A nanobody against a cupin type-2 domain-containing protein

The surface this nanobody covers on its target, a cupin type-2 domain-containing protein, is mostly loops, with a short stretch of strand near the C-terminus. It is rich in aspartate and glutamate, with glycines and aliphatic side chains between them.

The target sequence is: MSDTDPVLKRSDEIDYDSVDAAEGMRKGVLIDDSDGAPNFAIRRFELDAGAEVPEHTNEIEHEQYVLAGEYVVGIGDEEYTVSAGDSLLIPAGVVHWYRNEGDQPGAFICAVPNGDDAIELVEE

The starting nanobody is: DVQLVESGGGLVQAGGSLRLSCAASGFTFSSYSMYWGRQAPGKGREWVSFISSDGSLTAYASSVKGRFTISRDNAKNTLYLQMNNLKPEDTALYYCAKPTDEEYLKLLSWGQGTQVTVSS

Backbone model:
Amino acid sequence: MSDTDPVLKRSDEIDYDSVDAAEGMRKGVLIDDSDGAPNFAIRRFELDAGAEVPEHTNEIEHEQYVLAGEYVVGIGDEEYTVSAGDSLLIPAGVVHWYRNEGDQPGAFICAVPNGDDAIELVEE
Amino acid sequence: DVQLVESGGGLVQAGGSLRLSCAASGFTFSSYSMYWGRQAPGKGREWVSFISSDGSLTAYASSVKGRFTISRDNAKNTLYLQMNNLKPEDTALYYCAKPTDEEYLKLLSWGQGTQVTVSS
């Protein structure tokens, strides 16, 4: 028997919040442990045209699927231009950053295991 | 007081090896993931390597992968970086770091650094 009821959230029920230290990025938590999901969370991120997200790390891996836009992702010491339909793995502890230099907004889904997903800024 | 003290740097010829150490005190070392970074003259600090708290996960910048090995000894509160096949472009001040304790947005807390100079 499951202790958890099924959950459906409509797209307009998702609250998006600005991401600290990442001007032009917003995060919407789609499903996570507060909905009863025991293993991982799915989030949707929006990345304004012109947004730059500084170098940071996370202690857990991030799996991403690009929904919209074309932007640059730095992963480790490599750079990748991504567009809708692309998939990414950002391994635990690997530094990464984003830069949307185009004139269109970007968006991606991000799946993460449950656990400590604190942003660890690589700053001076 | 958190302290991270790097050592083991020096002057070495290209192709040579060095082993850096980072002695940690003032916190429960085995509870934290740890990082190495470096700063070449006239450049910003760059990420080099990561190791998880129990040592089970590691990651490396592509420029050092296959040449550098991060490790830790949790009984001795010490982080290591074995650097093999060194190149002149590896010349930098090398730092270790731990994440701060903030719940949501952490910084990396860096040591003083140890100089590595690779001559051609």

Numbering runs sequentially along each chain, with no antibody scheme applied. All structures and binding outcomes here come from a model, and none was measured.

In the starting complex, the binder's CDR3 pairs backbone to backbone with target Ile119 and Leu121. Binder Tyr35, Trp47 and Phe50 gather around the target loop from Ala92 to Val95, while framework Ser62 and Ser63 hydrogen bond to target Asp77. Each variant is made from the best design so far, the baseline, and compared with it.

A59Y replaces a CDR2 alanine that only grazes target Ala92 and Val94. With it in place, predicted binding is far weaker than for the baseline. The model cannot place this variant reliably, so there are no new contacts to read, but a tyrosine ring may need more room than this loop leaves.

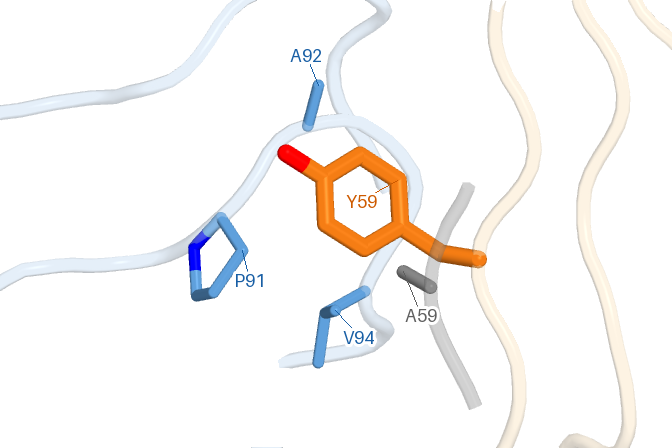
A59Y beside target Pro91, Ala92 and Val94, with the old side chain in gray, the new one in orange and target residues in blue. Dashes in these pictures mark polar contacts in a single prediction; the text goes by what most predictions agree on, which may be fewer bonds.

E103D and L105F come together in CDR3, where Glu103 brushes target Asp116 and Ala118, and Leu105 nestles among target Ala21, Ile119 and Leu121. The binder ends up binding much worse in the prediction, with no dependable pose. Phenylalanine may fit the leucine's hydrophobic site poorly, though its effect cannot be separated from that of shortening the acid.

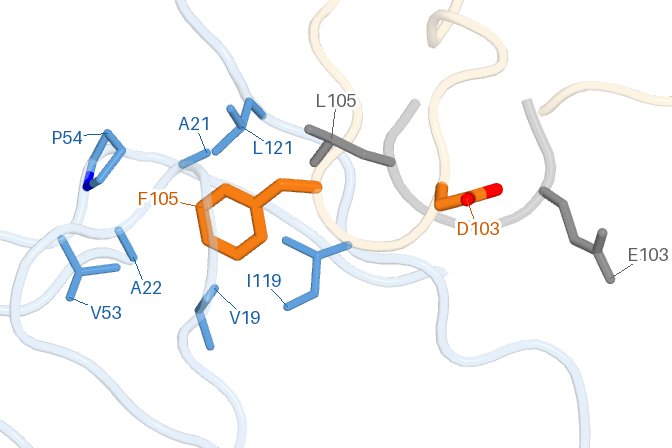
L105F and E103D, with target residues including Ala21, Ile119 and Leu121.

L108K puts a positive charge on a CDR3 residue that lightly touches target Glu120, Leu121 and Val122. Predicted affinity shows a steep decline from the baseline. The complex is uncertain, but leucine may supply nonpolar packing, against the target or within the binder, that lysine cannot replace even with an acid nearby.

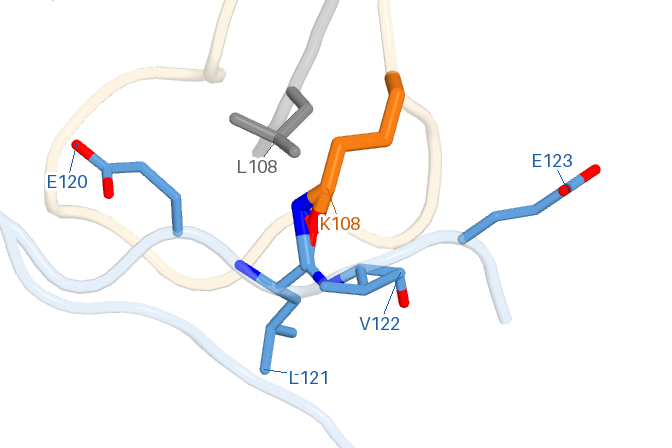
L108K alongside target Glu120, Leu121, Val122 and Glu123.

L107V shortens the neighbouring CDR3 leucine, which rests on target Leu121. With valine in place, modelled binding is stronger, and this variant becomes the baseline. Val107 lies against target Glu124, and binder Leu108 now settles onto target Val122. Valine is branched at the beta carbon and favors an extended backbone, so it may help this part of CDR3 lie along the target.

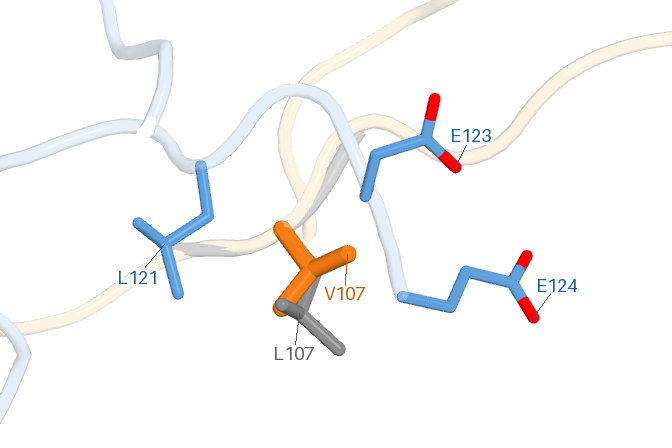
L107V with target Leu121, Glu123 and Glu124.

Y104F and L108Y alter two CDR3 residues that pair with the target backbone, Tyr104 with Ile119 and Leu108 with Leu121. Leu108 also has its contact with target Val122. This variant is predicted to bind much worse, and its position on the target is unresolved. A bulky ring at 108 could disturb the pairing, but this comparison alone cannot assign the loss to either substitution.

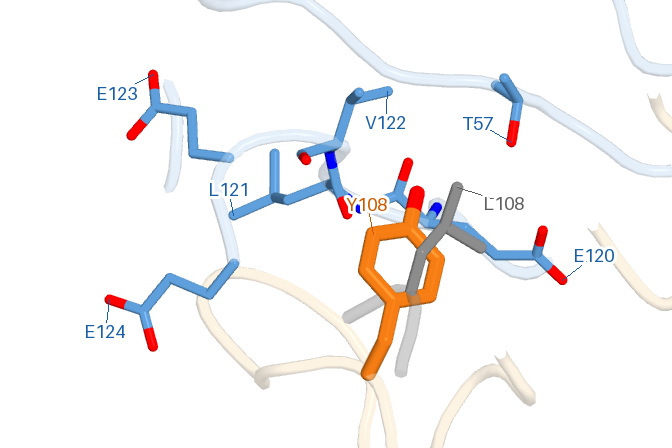
L108Y near target Thr57 and the stretch from Glu120 to Glu124.

P99G removes the proline near the start of CDR3 that leans on target Glu120. Computed affinity falls far below the baseline, and no reliable complex emerges. Glycine gives up both the ring's contact surface and its restraint on the backbone, which probably leaves the loop less well organized.

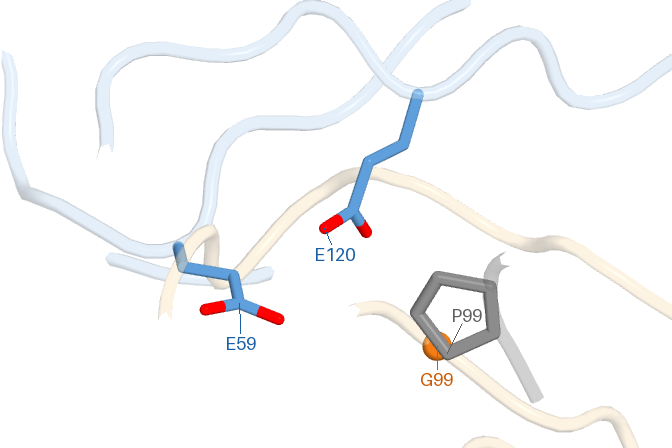
P99G laid onto the baseline pose, with target Glu59 and Glu120.

Y35S and E103W change CDR1 and CDR3 together. Binder Tyr35 hydrogen bonds to target Thr57 and Glu120 and presses against Thr57 and Gly93, whereas binder Glu103 only skims target Asp116 and Ala118. With both in place, predicted binding is far weaker. There is no trustworthy pose to inspect. Serine is probably too short to reach the tyrosine's partners, although the added tryptophan may also contribute.

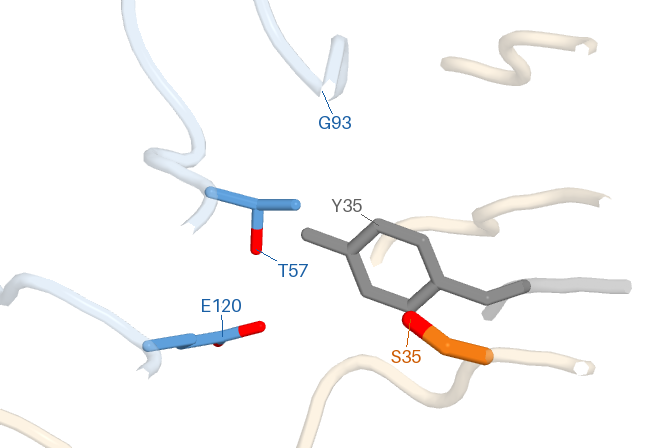
Y35S facing target Thr57, Gly93 and Glu120.

S33T adds a methyl group to the CDR1 serine that hydrogen bonds to target Glu59. The modelled binder ends up binding much worse and has no well-defined placement. Since threonine keeps a hydroxyl, the likely trouble is its branched shape in a tight space.

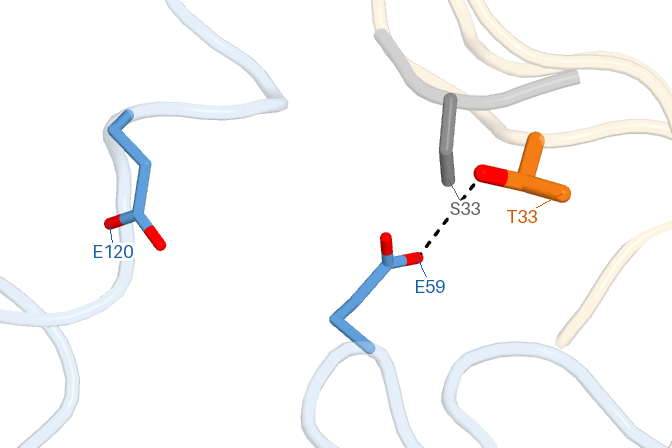
S33T next to target Glu59 and Glu120.

S33A and K106R pair another change at that serine with one in CDR3. Binder Lys106 forms a salt bridge with target Asp116, lies against Ala118 and Glu120, and pairs through its backbone with Ile119 and Leu121. Predicted affinity shows a large improvement, and both substitutions join L107V in the baseline. Arg106 keeps the lysine's contacts and adds salt bridges to target Glu59 and Glu120, while Ala33 trades the hydrogen bond to Glu59 for simple packing. Arginine's broad guanidinium group suits a cluster of carboxylates, and removing the serine hydroxyl may free Glu59 to meet it. The gain belongs to the pair, since neither substitution is tested alone.

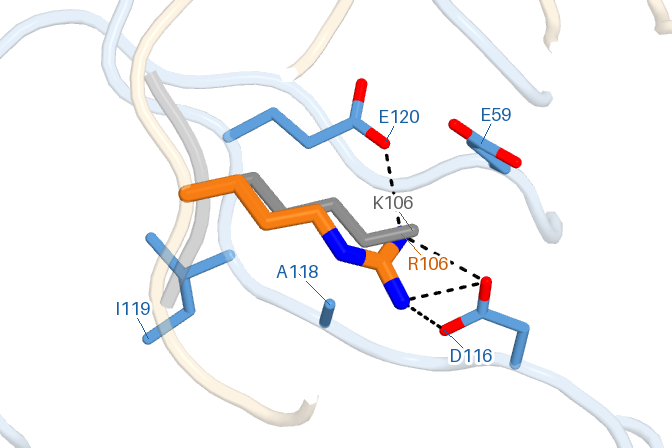
K106R among target Glu59, Asp116, Ala118, Ile119 and Glu120.

Y35A strips the ring and hydroxyl from the binder tyrosine that contacts target Thr57, Gly93 and Glu120. With alanine there, binding is expected to be far weaker than for the baseline. Although the pose is uncertain, this single substitution suggests that losing the tyrosine could have been enough to account for the earlier result with Y35S.

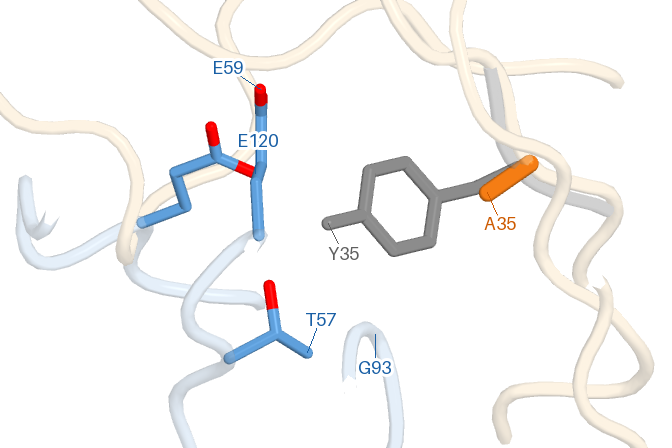
Y35A laid onto the baseline pose, with target Thr57, Glu59, Gly93 and Glu120.

R106P replaces the binder arginine that bridges target Glu59, Asp116 and Glu120 and pairs with the target strand. The variant comes out binding much worse in the model, with no secure pose. Proline has neither a charge nor a backbone NH, so it probably undermines the salt bridges and the strand pairing at once.

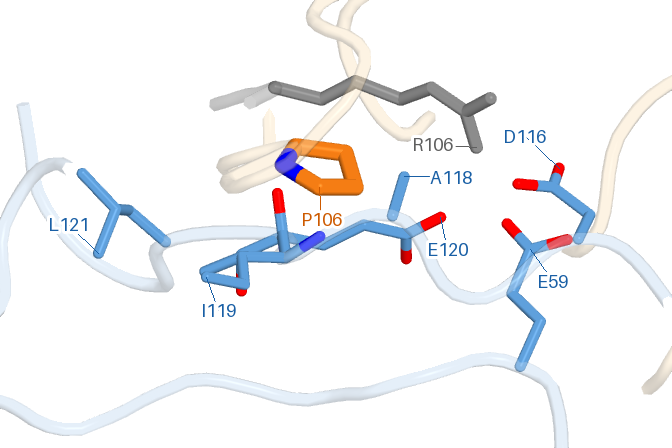
R106P laid onto the baseline pose, with target Glu59, Asp116 and Ala118 through Leu121.

R106L puts a hydrophobic side chain where the same arginine meets those acids. Predicted affinity drops sharply from the baseline, and the complex is again unresolved. Leucine can still make backbone hydrogen bonds, which suggests that the side chain matters in its own right: a nonpolar group would leave the clustered carboxylates without a countercharge.

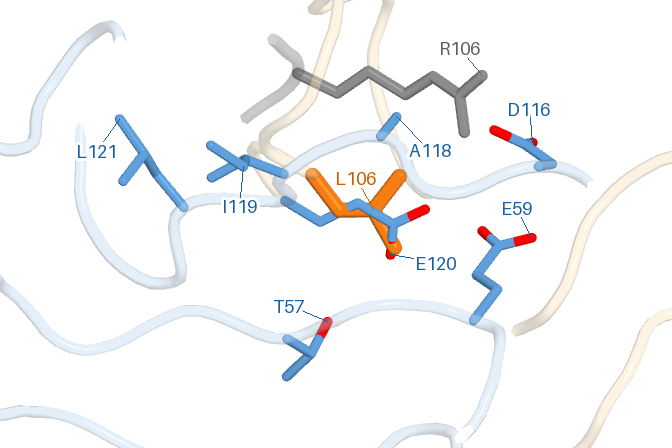
R106L laid onto the baseline pose, with target residues including Glu59, Asp116 and Glu120.

F50N exchanges the CDR2 ring that covers target Ala92 and Gly93 for a small amide. With asparagine in place, computed binding is far weaker. No convincing pose is available, but alanine and glycine offer a shallow surface that a flat ring probably covers better than a short polar group.

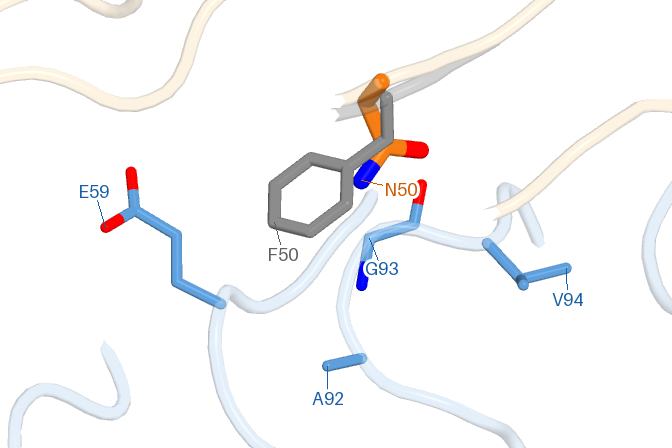
F50N laid onto the baseline pose, with target Glu59, Ala92, Gly93 and Val94.

Y104F, now on its own, removes the hydroxyl from the CDR3 tyrosine whose backbone bonds to target Ile119. The binder is predicted to bind better, and the substitution is carried into the baseline. Phe104 makes the same backbone bond, so the contacts do not explain the gain. The result points toward L108Y as the liability in the earlier pair, although the baseline has changed since then.

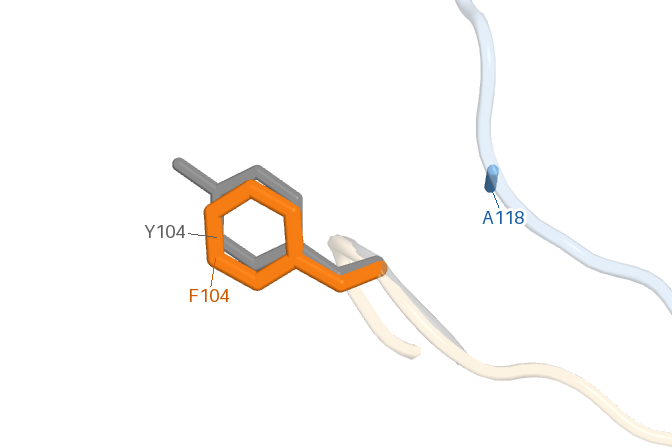
Y104F near target Ala118.

R106P is tried again on this Phe104 baseline, where the arginine still holds target Glu59, Asp116 and Glu120 and pairs with Ile119 and Leu121. Modelled affinity declines steeply, and the binder cannot be placed with any certainty. The missing charge and backbone NH remain the likely reasons.

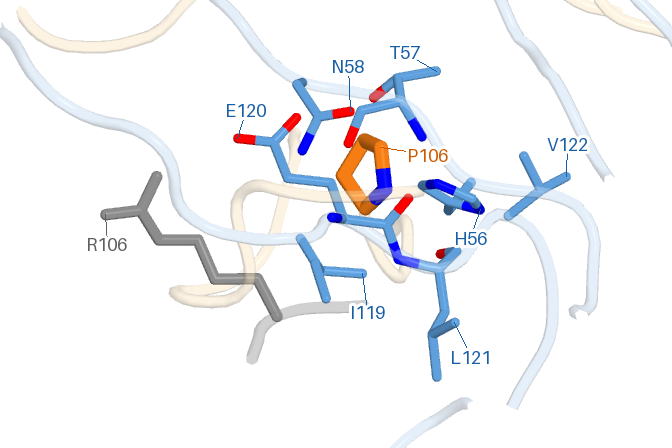
R106P laid onto the baseline pose, with target His56 through Asn58 and Ile119 through Val122.

Y35W enlarges the CDR1 aromatic that sits on target Thr57 and Gly93 and hydrogen bonds to Thr57 and Glu120. With tryptophan there, predicted binding is far weaker than for the baseline, and the pose is unreliable. Taken with the serine and alanine variants, this suggests that the site depends on tyrosine's particular size and hydroxyl position.

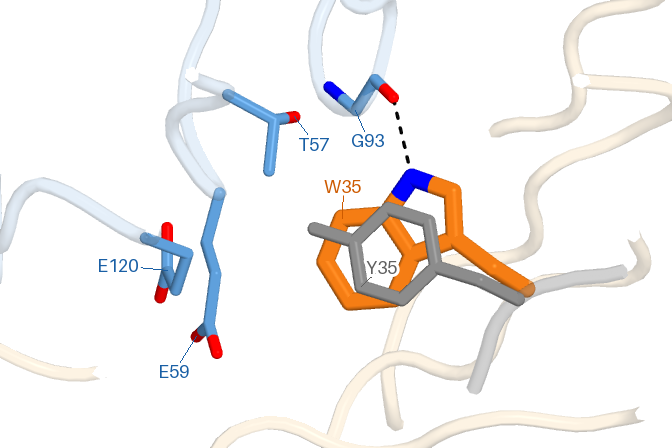
Y35W with target Thr57, Glu59, Gly93 and Glu120.

L105W and V107E change the residues on either side of binder Arg106. Leu105 sits against target Ala21, Ile119 and Leu121, and Val107 in this baseline touches both target Leu121 and Glu124. The binder ends up much worse in predicted binding, without a credible pose. Tryptophan may overfill the hydrophobic site and glutamate may be repelled by the target's acidic tail, and either could account for the loss.

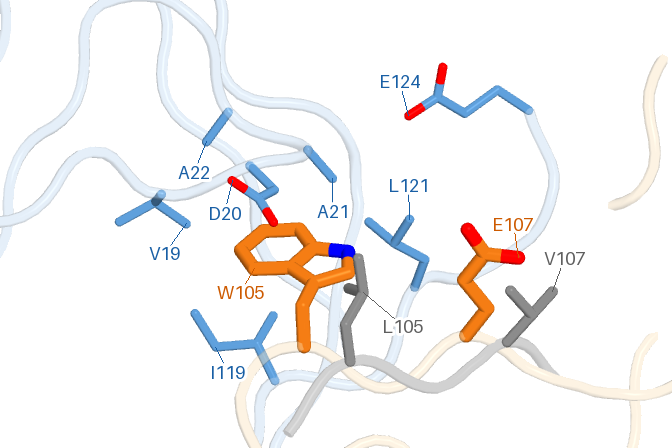
L105W and V107E, with target residues including Ala21, Ile119, Leu121 and Glu124.

The best design overall carries S33A, Y104F, K106R and L107V, and is predicted to bind far better than the start. Its sequence is: DVQLVESGGGLVQAGGSLRLSCAASGFTFSSYAMYWGRQAPGKGREWVSFISSDGSLTAYASSVKGRFTISRDNAKNTLYLQMNNLKPEDTALYYCAKPTDEEFLRVLSWGQGTQVTVSS

Its interface is modelled with confidence and includes framework contacts with the target's tail: binder Arg45 forms a salt bridge with Glu123, and binder Trp110 hydrogen bonds to the backbone of Val122.

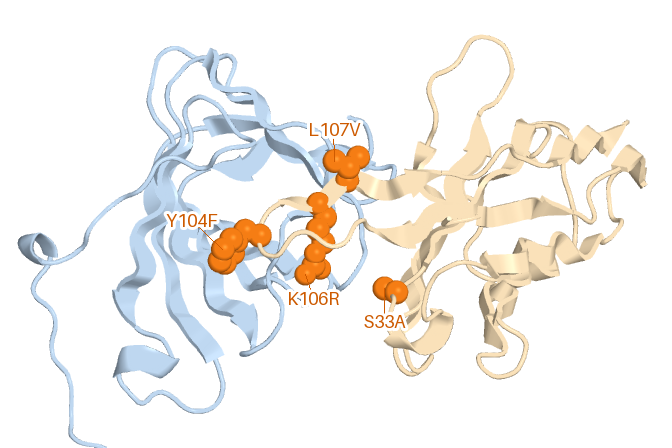
The whole final complex, with the target in pale blue, the binder in pale orange and the side chains that differ from the start as orange spheres.

Against this target, the predictions favor a CDR3 whose backbone at 104, 106 and 108 pairs with target Ile119 and Leu121. They favor arginine at binder position 106, reaching target Glu59, Asp116 and Glu120, together with a small alanine at 33. Around that charge, the preferred binder side chains are nonpolar: proline at 99, phenylalanine at 104, leucine at 105 and 108, and valine at 107. The target loop around Gly93 is best served by binder Tyr35, with its ring and hydroxyl, and by the flat ring of Phe50. Framework Trp47, Ser62 and Ser63 also make contacts, though no variant tests them.

The predictions disfavor proline or leucine at binder position 106, smaller or larger replacements for Tyr35, branching at 33, a small polar residue at 50, a large ring at 59, glycine at 99 and lysine at 108. Aromatics at 105 or 108 and an acid at 107 also look unfavorable, but that evidence comes only from paired substitutions. Acidic as this surface is, positive charge appears to help only where it is placed to meet the carboxylates.